# Mutating a helical minibinder against a DUF721 protein

The starting design is a 93-residue, three-helix minibinder set against a DUF721 domain-containing protein from a Gammaproteobacteria bacterium. All structures and binding outcomes here are computed predictions, not measurements.

Target sequence: MKKISSFLPKHVINKQDLLTHINTQLNHILEDKLKTKVTITSIKDNILIVFCEDSSVATLMRFEKHRYLKLLNQNSRIKILDMKICI

Starting binder: SEFDLDIKEFEKFADKKSDGFLEKYKDELGEDLPDVREYIRSYARSMVRAIKKVAKKDPKAARRYVKKAMMLFNSLIDAMMDAMEELAEEEDG

Predicted starting complex, target first:
């Protein structure tokens, strides 16, 4: 019988490591003015959930979405299908 | 201060989400329930410490950071729910 109290933290840690990796990649490609205003908060079905500080940041992210997805997928551990931009 | 209210808002949110998860899976968790509850609480305390650091440096940013922290806490709960679903699939196989 698996011990759930050991399995859950390991699963969460694996998800957090992936998020950290992709957030680091995004911060490398973001313009300096955006680096502190954009955070990937989760990944669902290979879609990034992206928190933006305000509507100006969200508009820029939506405009640049295709370019960022292309750049992120160049070295990604997983295939990233889309970004959902949230405020 | 308004900052203390923001932290209490996060804590209420985290407690509600934690309780919902633990109640949903209480039978599956069984004897593991106290350990899992403490894991979630420890995670929430870590996030409160992070909120306090942001607020000390930039009090105006604290509310935005609380909103981000709530989204990140939801992500934790979702990851744990996914893990419970994976365990259920293994039992069926």
């Amino acid at each position: 019988m698996k011990k759930i109290s050991s399995f859950l933290p390991k699963h969460v840690i694996n998800k957090q490591d992936l998020l950290t990796h992709i957030n680091t990649q995004l911060n490398h490609i973001l313009e300096d003015k955006l680096k502190t205003k954009v955070t990937i908060t989760s990944i669902k079905d290979n879609i990034l959930i992206v928190f933006c500080e305000d509507s100006s940041v969200a508009t820029l992210m939506r405009f640049e979405k295709h370019r960022y997805l292309k750049l992120l997928n160049q070295n990604s551990r997983i295939k990233i299908l889309d970004m959902k931009i949230c405020i | 201060s308004e900052f203390d209210l923001d932290i209490k808002e996060f804590e209420k949110f985290a407690d509600k989400k934690s309780d919902g998860f633990l109640e949903k899976y209480k039978d599956e968790l069984g004897e593991d329930l106290p350990d899992v509850r403490e894991y979630i609480r420890s995670y929430a305390r870590s996030m409160v410490r992070a909120i306090k650091k942001v607020a000390k440096k930039d009090p105006k940013a604290a509310r935005r950071y609380v909103k981000k922290a709530m989204m990140l806490f939801n992500s934790l709960i979702d990851a744990m729910m996914d893990a419970m679903e994976e365990l259920a699939e293994e039992e069926d196989g």

The binder meets two surfaces. Its L29, D32, V36, Y39, M84 and L87 gather around the target's N-terminal helical segment, covering I4, S5, F7, L8 and P9. The earlier part of binder helix 3, from R64 to S75, lies across the target's strands at T39, T41 and F51 and reaches the loop residue E53. Each round mutates the best design so far, the template.

## Round 1: D4E

Binder D4, in helix 1, has no stable contact with the target. The D4E variant's predicted affinity is maintained, and the template stays. Glutamate keeps the charge and is equally uninvolved, which probably explains the tie.

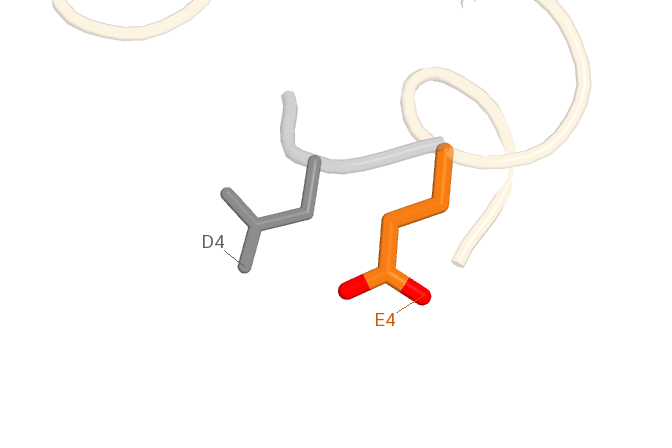
D4E, with no target residue near enough to draw; close-ups show old side chains in gray, new ones in orange and target residues in blue. Each close-up shows one of several predicted models, with close polar atoms joined by dashes; the description keeps to bonds found in a majority of the models.

## Round 2: E31D

E31 sits in a binder loop without a consistent partner on the target. E31D gives predicted parity and is not kept. The shorter acid finds no partner either, so its length seems to matter little.

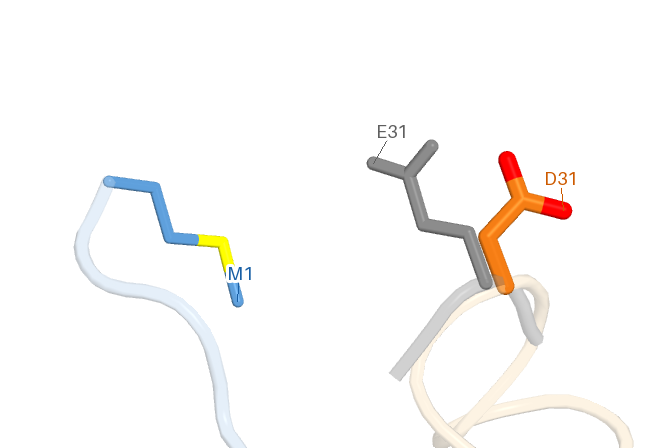
E31D with target M1.

## Round 3: E86M

E86, late in binder helix 3, only grazes target F7 and H11. Carrying E86M, the binder is predicted to interact more strongly, and it becomes the template. Methionine rests against H11, which also gains a hydrogen bond from binder D82. A flexible, nonpolar chain plausibly covers the ring better than a carboxylate does.

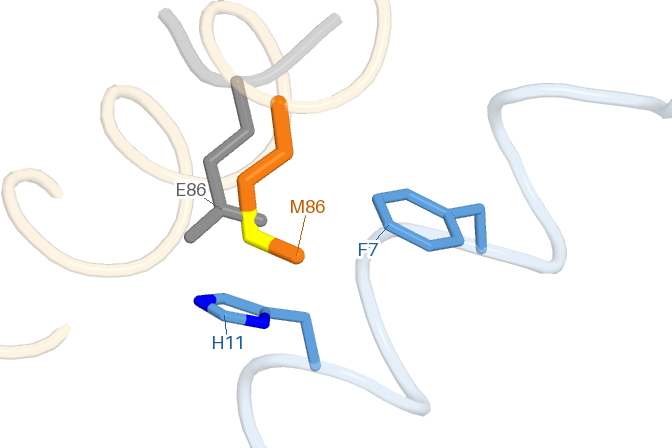
E86M with target F7 and H11.

## Round 4: R64D+K68R+A79E

Along helix 3, binder R64 lies against target E53, K68 hydrogen-bonds to target T39 and touches F51, and A79 skims target H11, V12 and K15. The variant's predicted affinity drops sharply, and it is discarded. No reliable pose emerges, so there are no new contacts to read. An aspartate facing E53 could be repulsive, but the three mutations cannot be separated.

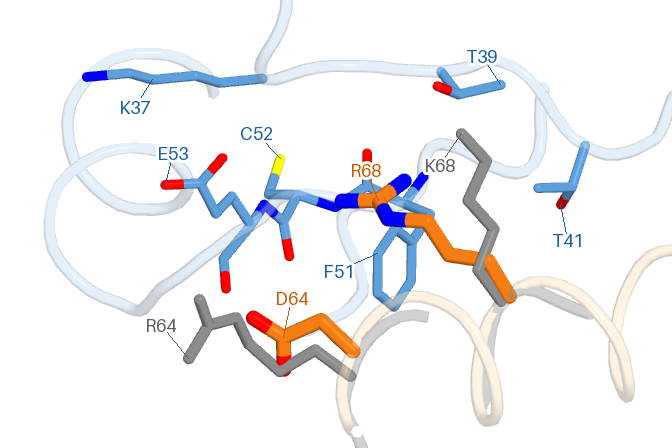
K68R and R64D laid onto the earlier design's pose, near target T39, T41, F51 and E53.

## Round 5: V36A

V36, in binder helix 2, sits against target S5 and L8. V36A brings a predicted affinity loss, so valine stays. Alanine only just reaches L8, suggesting that valine's methyl groups fill useful space beside the target helix.

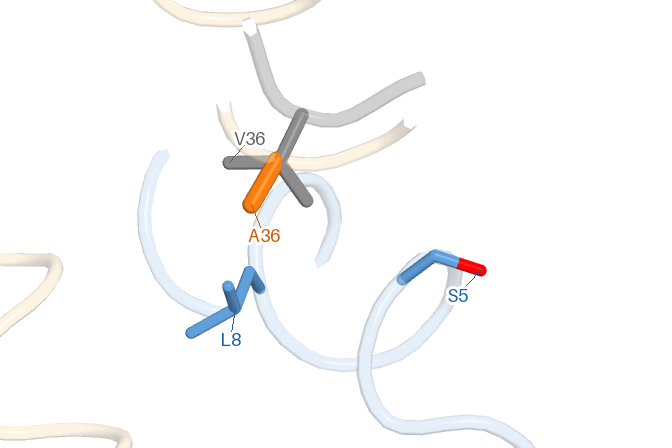
V36A with target S5 and L8.

## Round 6: D82E

Binder D82, in helix 3, hydrogen-bonds to target H11 and forms a salt bridge with K15. With D82E, the modelled interaction is stronger than the template's, and the mutation is kept. Glutamate preserves both polar links and also leans on H11. The extra methylene probably adds packing without sacrificing the charge pair.

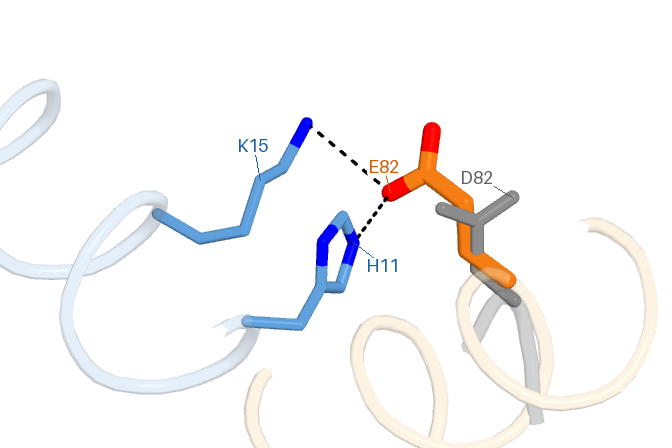
D82E with target H11 and K15.

## Round 7: D78N

One turn earlier, binder D78 forms a salt bridge with K44 on a target strand. The D78N variant's computed affinity decreases greatly, and aspartate is retained. Asparagine holds no lasting contact with the target. Since the two side chains are nearly the same size, the missing charge is the likely cause.

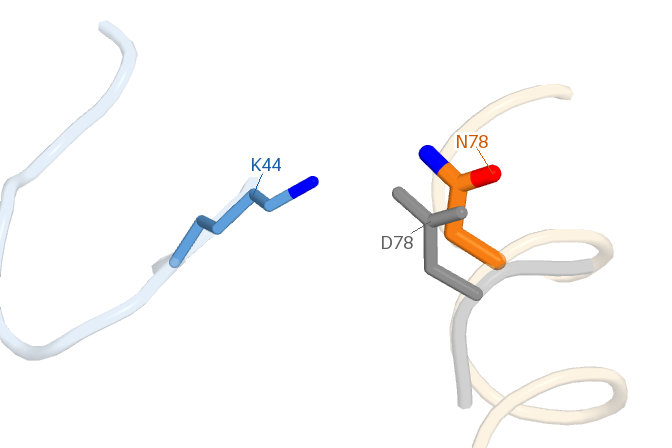
D78N with target K44.

## Round 8: V36L+K68M+L72Y

Binder V36 touches target S5 and L8, K68 covers target T39 and F51, and L72 meets target T41. The combination gives a large predicted loss and is dropped. M68 and Y72 keep those partners, but L36 loses S5, and binder S75 loses its hydrogen bond to the T41 backbone. Added bulk may disturb the fit, though no single mutation can be blamed.

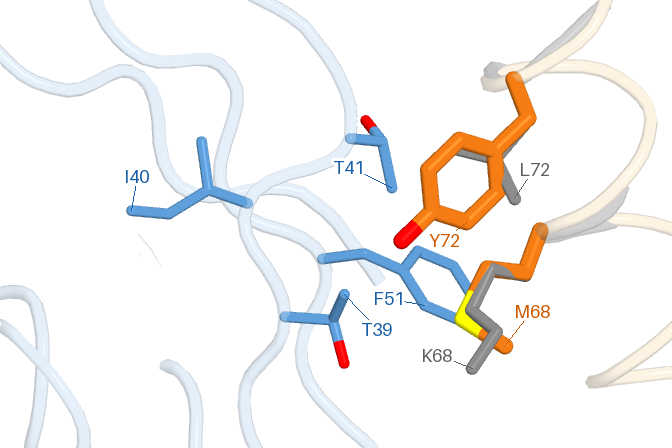
K68M and L72Y with target T39, I40, T41 and F51.

## Round 9: K68Q

Binder K68 lies across the target's strands at T39 and F51. Carrying K68Q, the binder is expected to interact far more weakly, so the template stands. Glutamine hydrogen-bonds to T39 instead of packing against it, and still touches F51. An amide may suit this spot less than lysine's hydrocarbon stem, although the contacts hardly explain so large a loss.

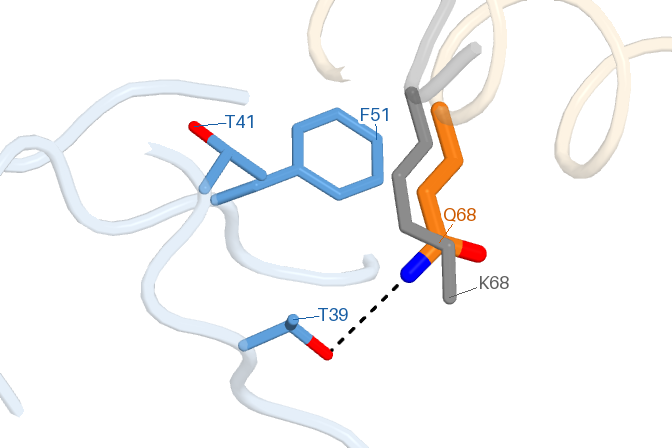
K68Q with target T39, T41 and F51.

## Round 10: K68L

The same lysine, over target T39 and F51, now becomes leucine. Predicted affinity increases, and K68L enters the template. Leucine keeps both partners with no charge at all. Taken with the glutamine result, this suggests that the site mainly rewards aliphatic contact.

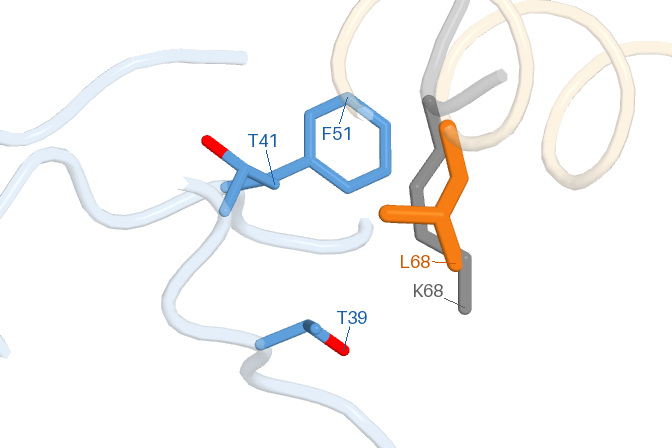
K68L with target T39, T41 and F51.

## Round 11: M71V+L76R+E82D

In helix 3, binder M71 covers target T41 and F51, L76 meets target V12, and E82 engages target H11 and K15. The result is a steep predicted loss, and none of the mutations is kept. V71 and R76 retain their neighbours, while D82 keeps K15 but lets go of H11. Undoing D82E probably contributes, and a charge beside nonpolar V12 or a β-branched residue in the helix could add to the cost.

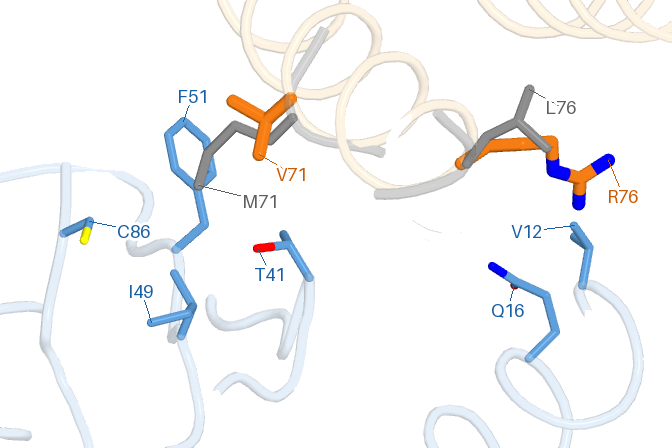
M71V and L76R near target V12, Q16, T41 and F51.

## Round 12: E31F+K67G+E82Y

Binder E31 has no regular target contact, K67 rests on target F51, and E82 holds target H11 and K15. With these mutations, the predicted interaction is far weaker than the template's, and the variant is set aside. It cannot be placed on the target with confidence. Glycine might loosen helix 3, and tyrosine cannot supply the salt bridge, but either explanation is conjecture.

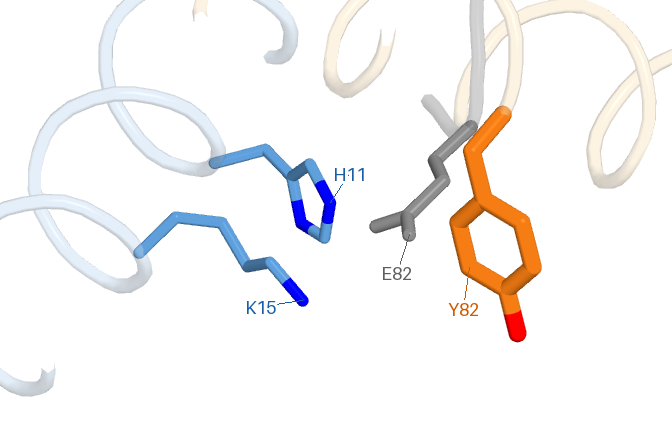
E82Y laid onto the earlier design's pose, with target H11 and K15.

## Round 13: M71L

Binder M71 spans target T41 and F51. The M71L variant's modelled affinity is essentially unchanged, so methionine stays. Leucine reaches the same residues, and a hydrophobic chain of similar volume apparently serves as well.

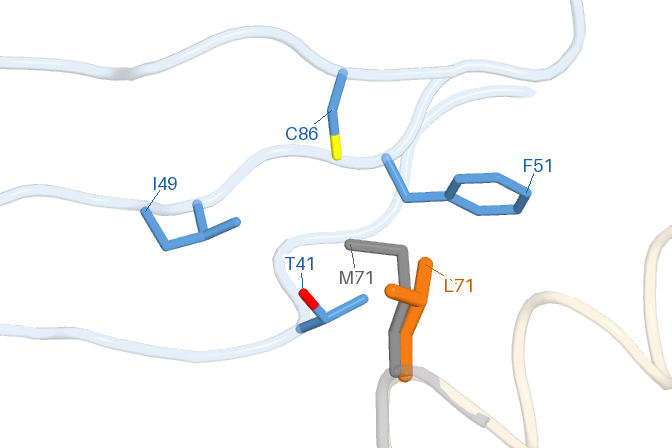
M71L with target T41, I49, F51 and C86.

## Round 14: L22I+K67R+A83G

Binder L22, in helix 1, makes no persistent target contact, whereas K67 touches target F51 and A83 touches target F7 and H11. The trio yields a predicted affinity gain and becomes the template. I22 remains uninvolved, and R67 and G83 only brush the target. Elsewhere, binder D32 gains a hydrogen bond to target S5, and M71 reaches target C86. The helices may settle slightly differently, but the mutated residues' own contacts do not explain the gain.

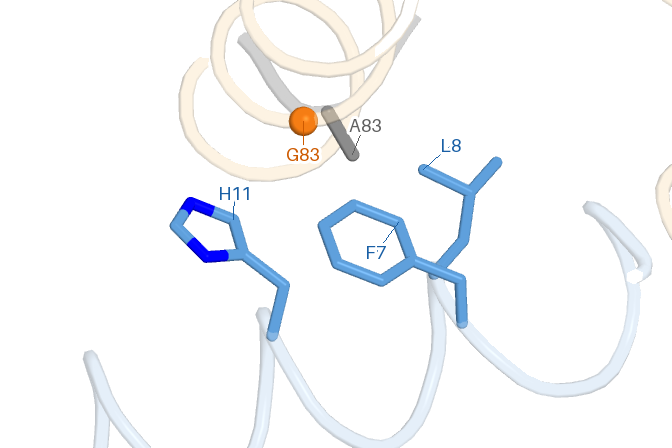
A83G with target F7, L8 and H11.

## Round 15: L68K+L72F+S75G

Binder L68 covers target T39 and F51, L72 touches target T41, and S75 hydrogen-bonds to that threonine's backbone. Carrying all three mutations, the binder forms a stronger predicted interaction and takes over as template. K68 keeps leucine's partners, F72 spreads across T39 and T41, and G75 gives up the hydrogen bond, just skimming target S42. Binder D78 now touches target K44 without the salt bridge. Broader coverage by the phenyl ring may outweigh these losses and the reversal of K68L, though no variant isolates it.

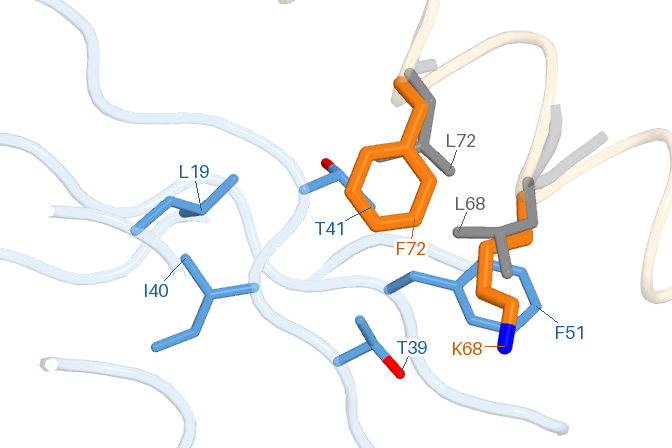
L68K and L72F near target L19, T39, T41 and F51.

## Round 16: Y39A+F72K+L87A

Binder Y39, in helix 2, lies on target P9, while F72 covers target T39 and T41 and L87 meets target I4 and F7. The variant's predicted affinity falls a long way, and the template is unchanged. A39 loses P9, K72 keeps only T41, and A87 keeps only F7. Removing nonpolar surface from both patches at once is the likely problem.

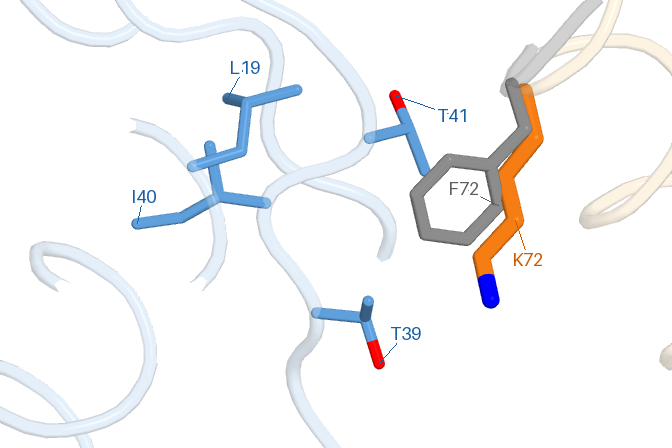
F72K with target L19, T39, I40 and T41.

## Round 17: D32E+R64H+G83W

Binder D32, in helix 2, hydrogen-bonds to target S5 and the I4 backbone. Binder R64 touches target F51 and pairs with E53, and G83 lightly contacts target F7, L8 and H11. This set produces a large predicted loss and is not carried forward. E32 still makes hydrogen bonds, H64 loses the salt bridge, and W83 presses on glycine's former neighbours, while binder V36 and M84 come off L8. Tryptophan may wedge the surfaces apart, but the lost charge pair could matter as much.

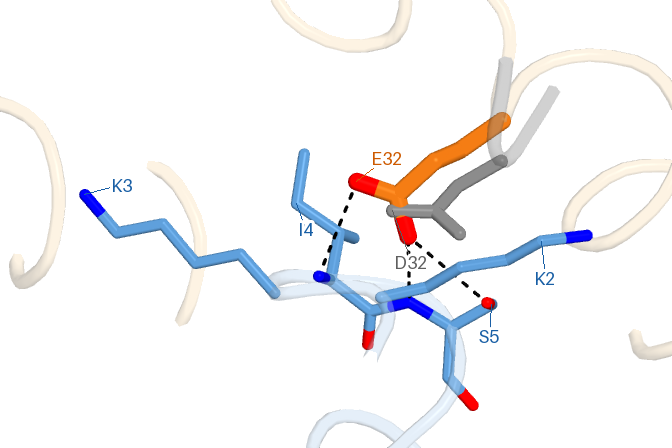
D32E with target K2, K3, I4 and S5.

## Round 18: L87Y

Binder L87, near the end of helix 3, sits against target I4 and F7. With L87Y, the computed interaction matches the template's, and leucine stays. Tyrosine additionally reaches target K2 and K3 and hydrogen-bonds to the K2 backbone. Binder D78 regains its salt bridge, while D32 loses its bond to target S5. These changes may offset one another, or contacts so near the target's terminus may be worth little.

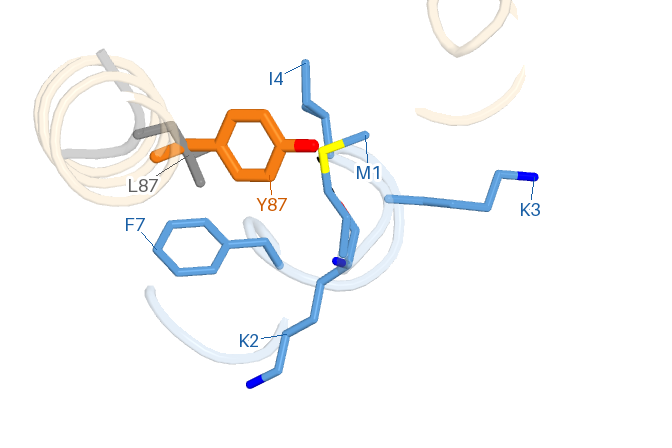
L87Y near target K2, K3, I4 and F7.

## The resulting design

The best design is the round 15 template, predicted to bind far better than the start, with a confidently modelled interface. It carries L22I+K67R+L72F+S75G+D82E+A83G+E86M, with position 68 back at its original lysine.

Final binder: SEFDLDIKEFEKFADKKSDGFIEKYKDELGEDLPDVREYIRSYARSMVRAIKKVAKKDPKAARRYVRKAMMFFNGLIDAMMEGMEMLAEEEDG

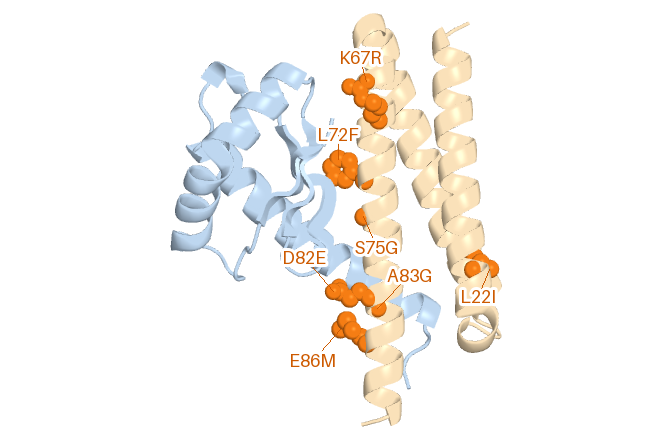
The whole final complex, with the target pale blue, the binder pale orange and side chains that differ from the start as orange spheres.

## What this target wants

Along the target's N-terminal helical segment, the predictions favor nonpolar cover: valine over alanine at binder position 36, methionine over glutamate at 86, and leucine or tyrosine at 87. Binder L29, Y39, L76 and M84 complete that surface, with D32 hydrogen-bonding at its edge.

Over the target's strands, they favor an aliphatic stretch at binder position 68, from leucine or lysine, and methionine or leucine at 71. Phenylalanine at 72 and glycines at 75 and 83 are supported only in the combinations tried.

The favored charges complement the target's: binder D78 near target K44, E82 against target H11 and K15, and, less directly tested, R64 opposite target E53.

The predictions argue against an amide at 68 or 78 and against shrinking V36. More tentatively, because these mutations came in groups, they disfavor positive charges at 72 or 76 and large aromatics at 82 or 83.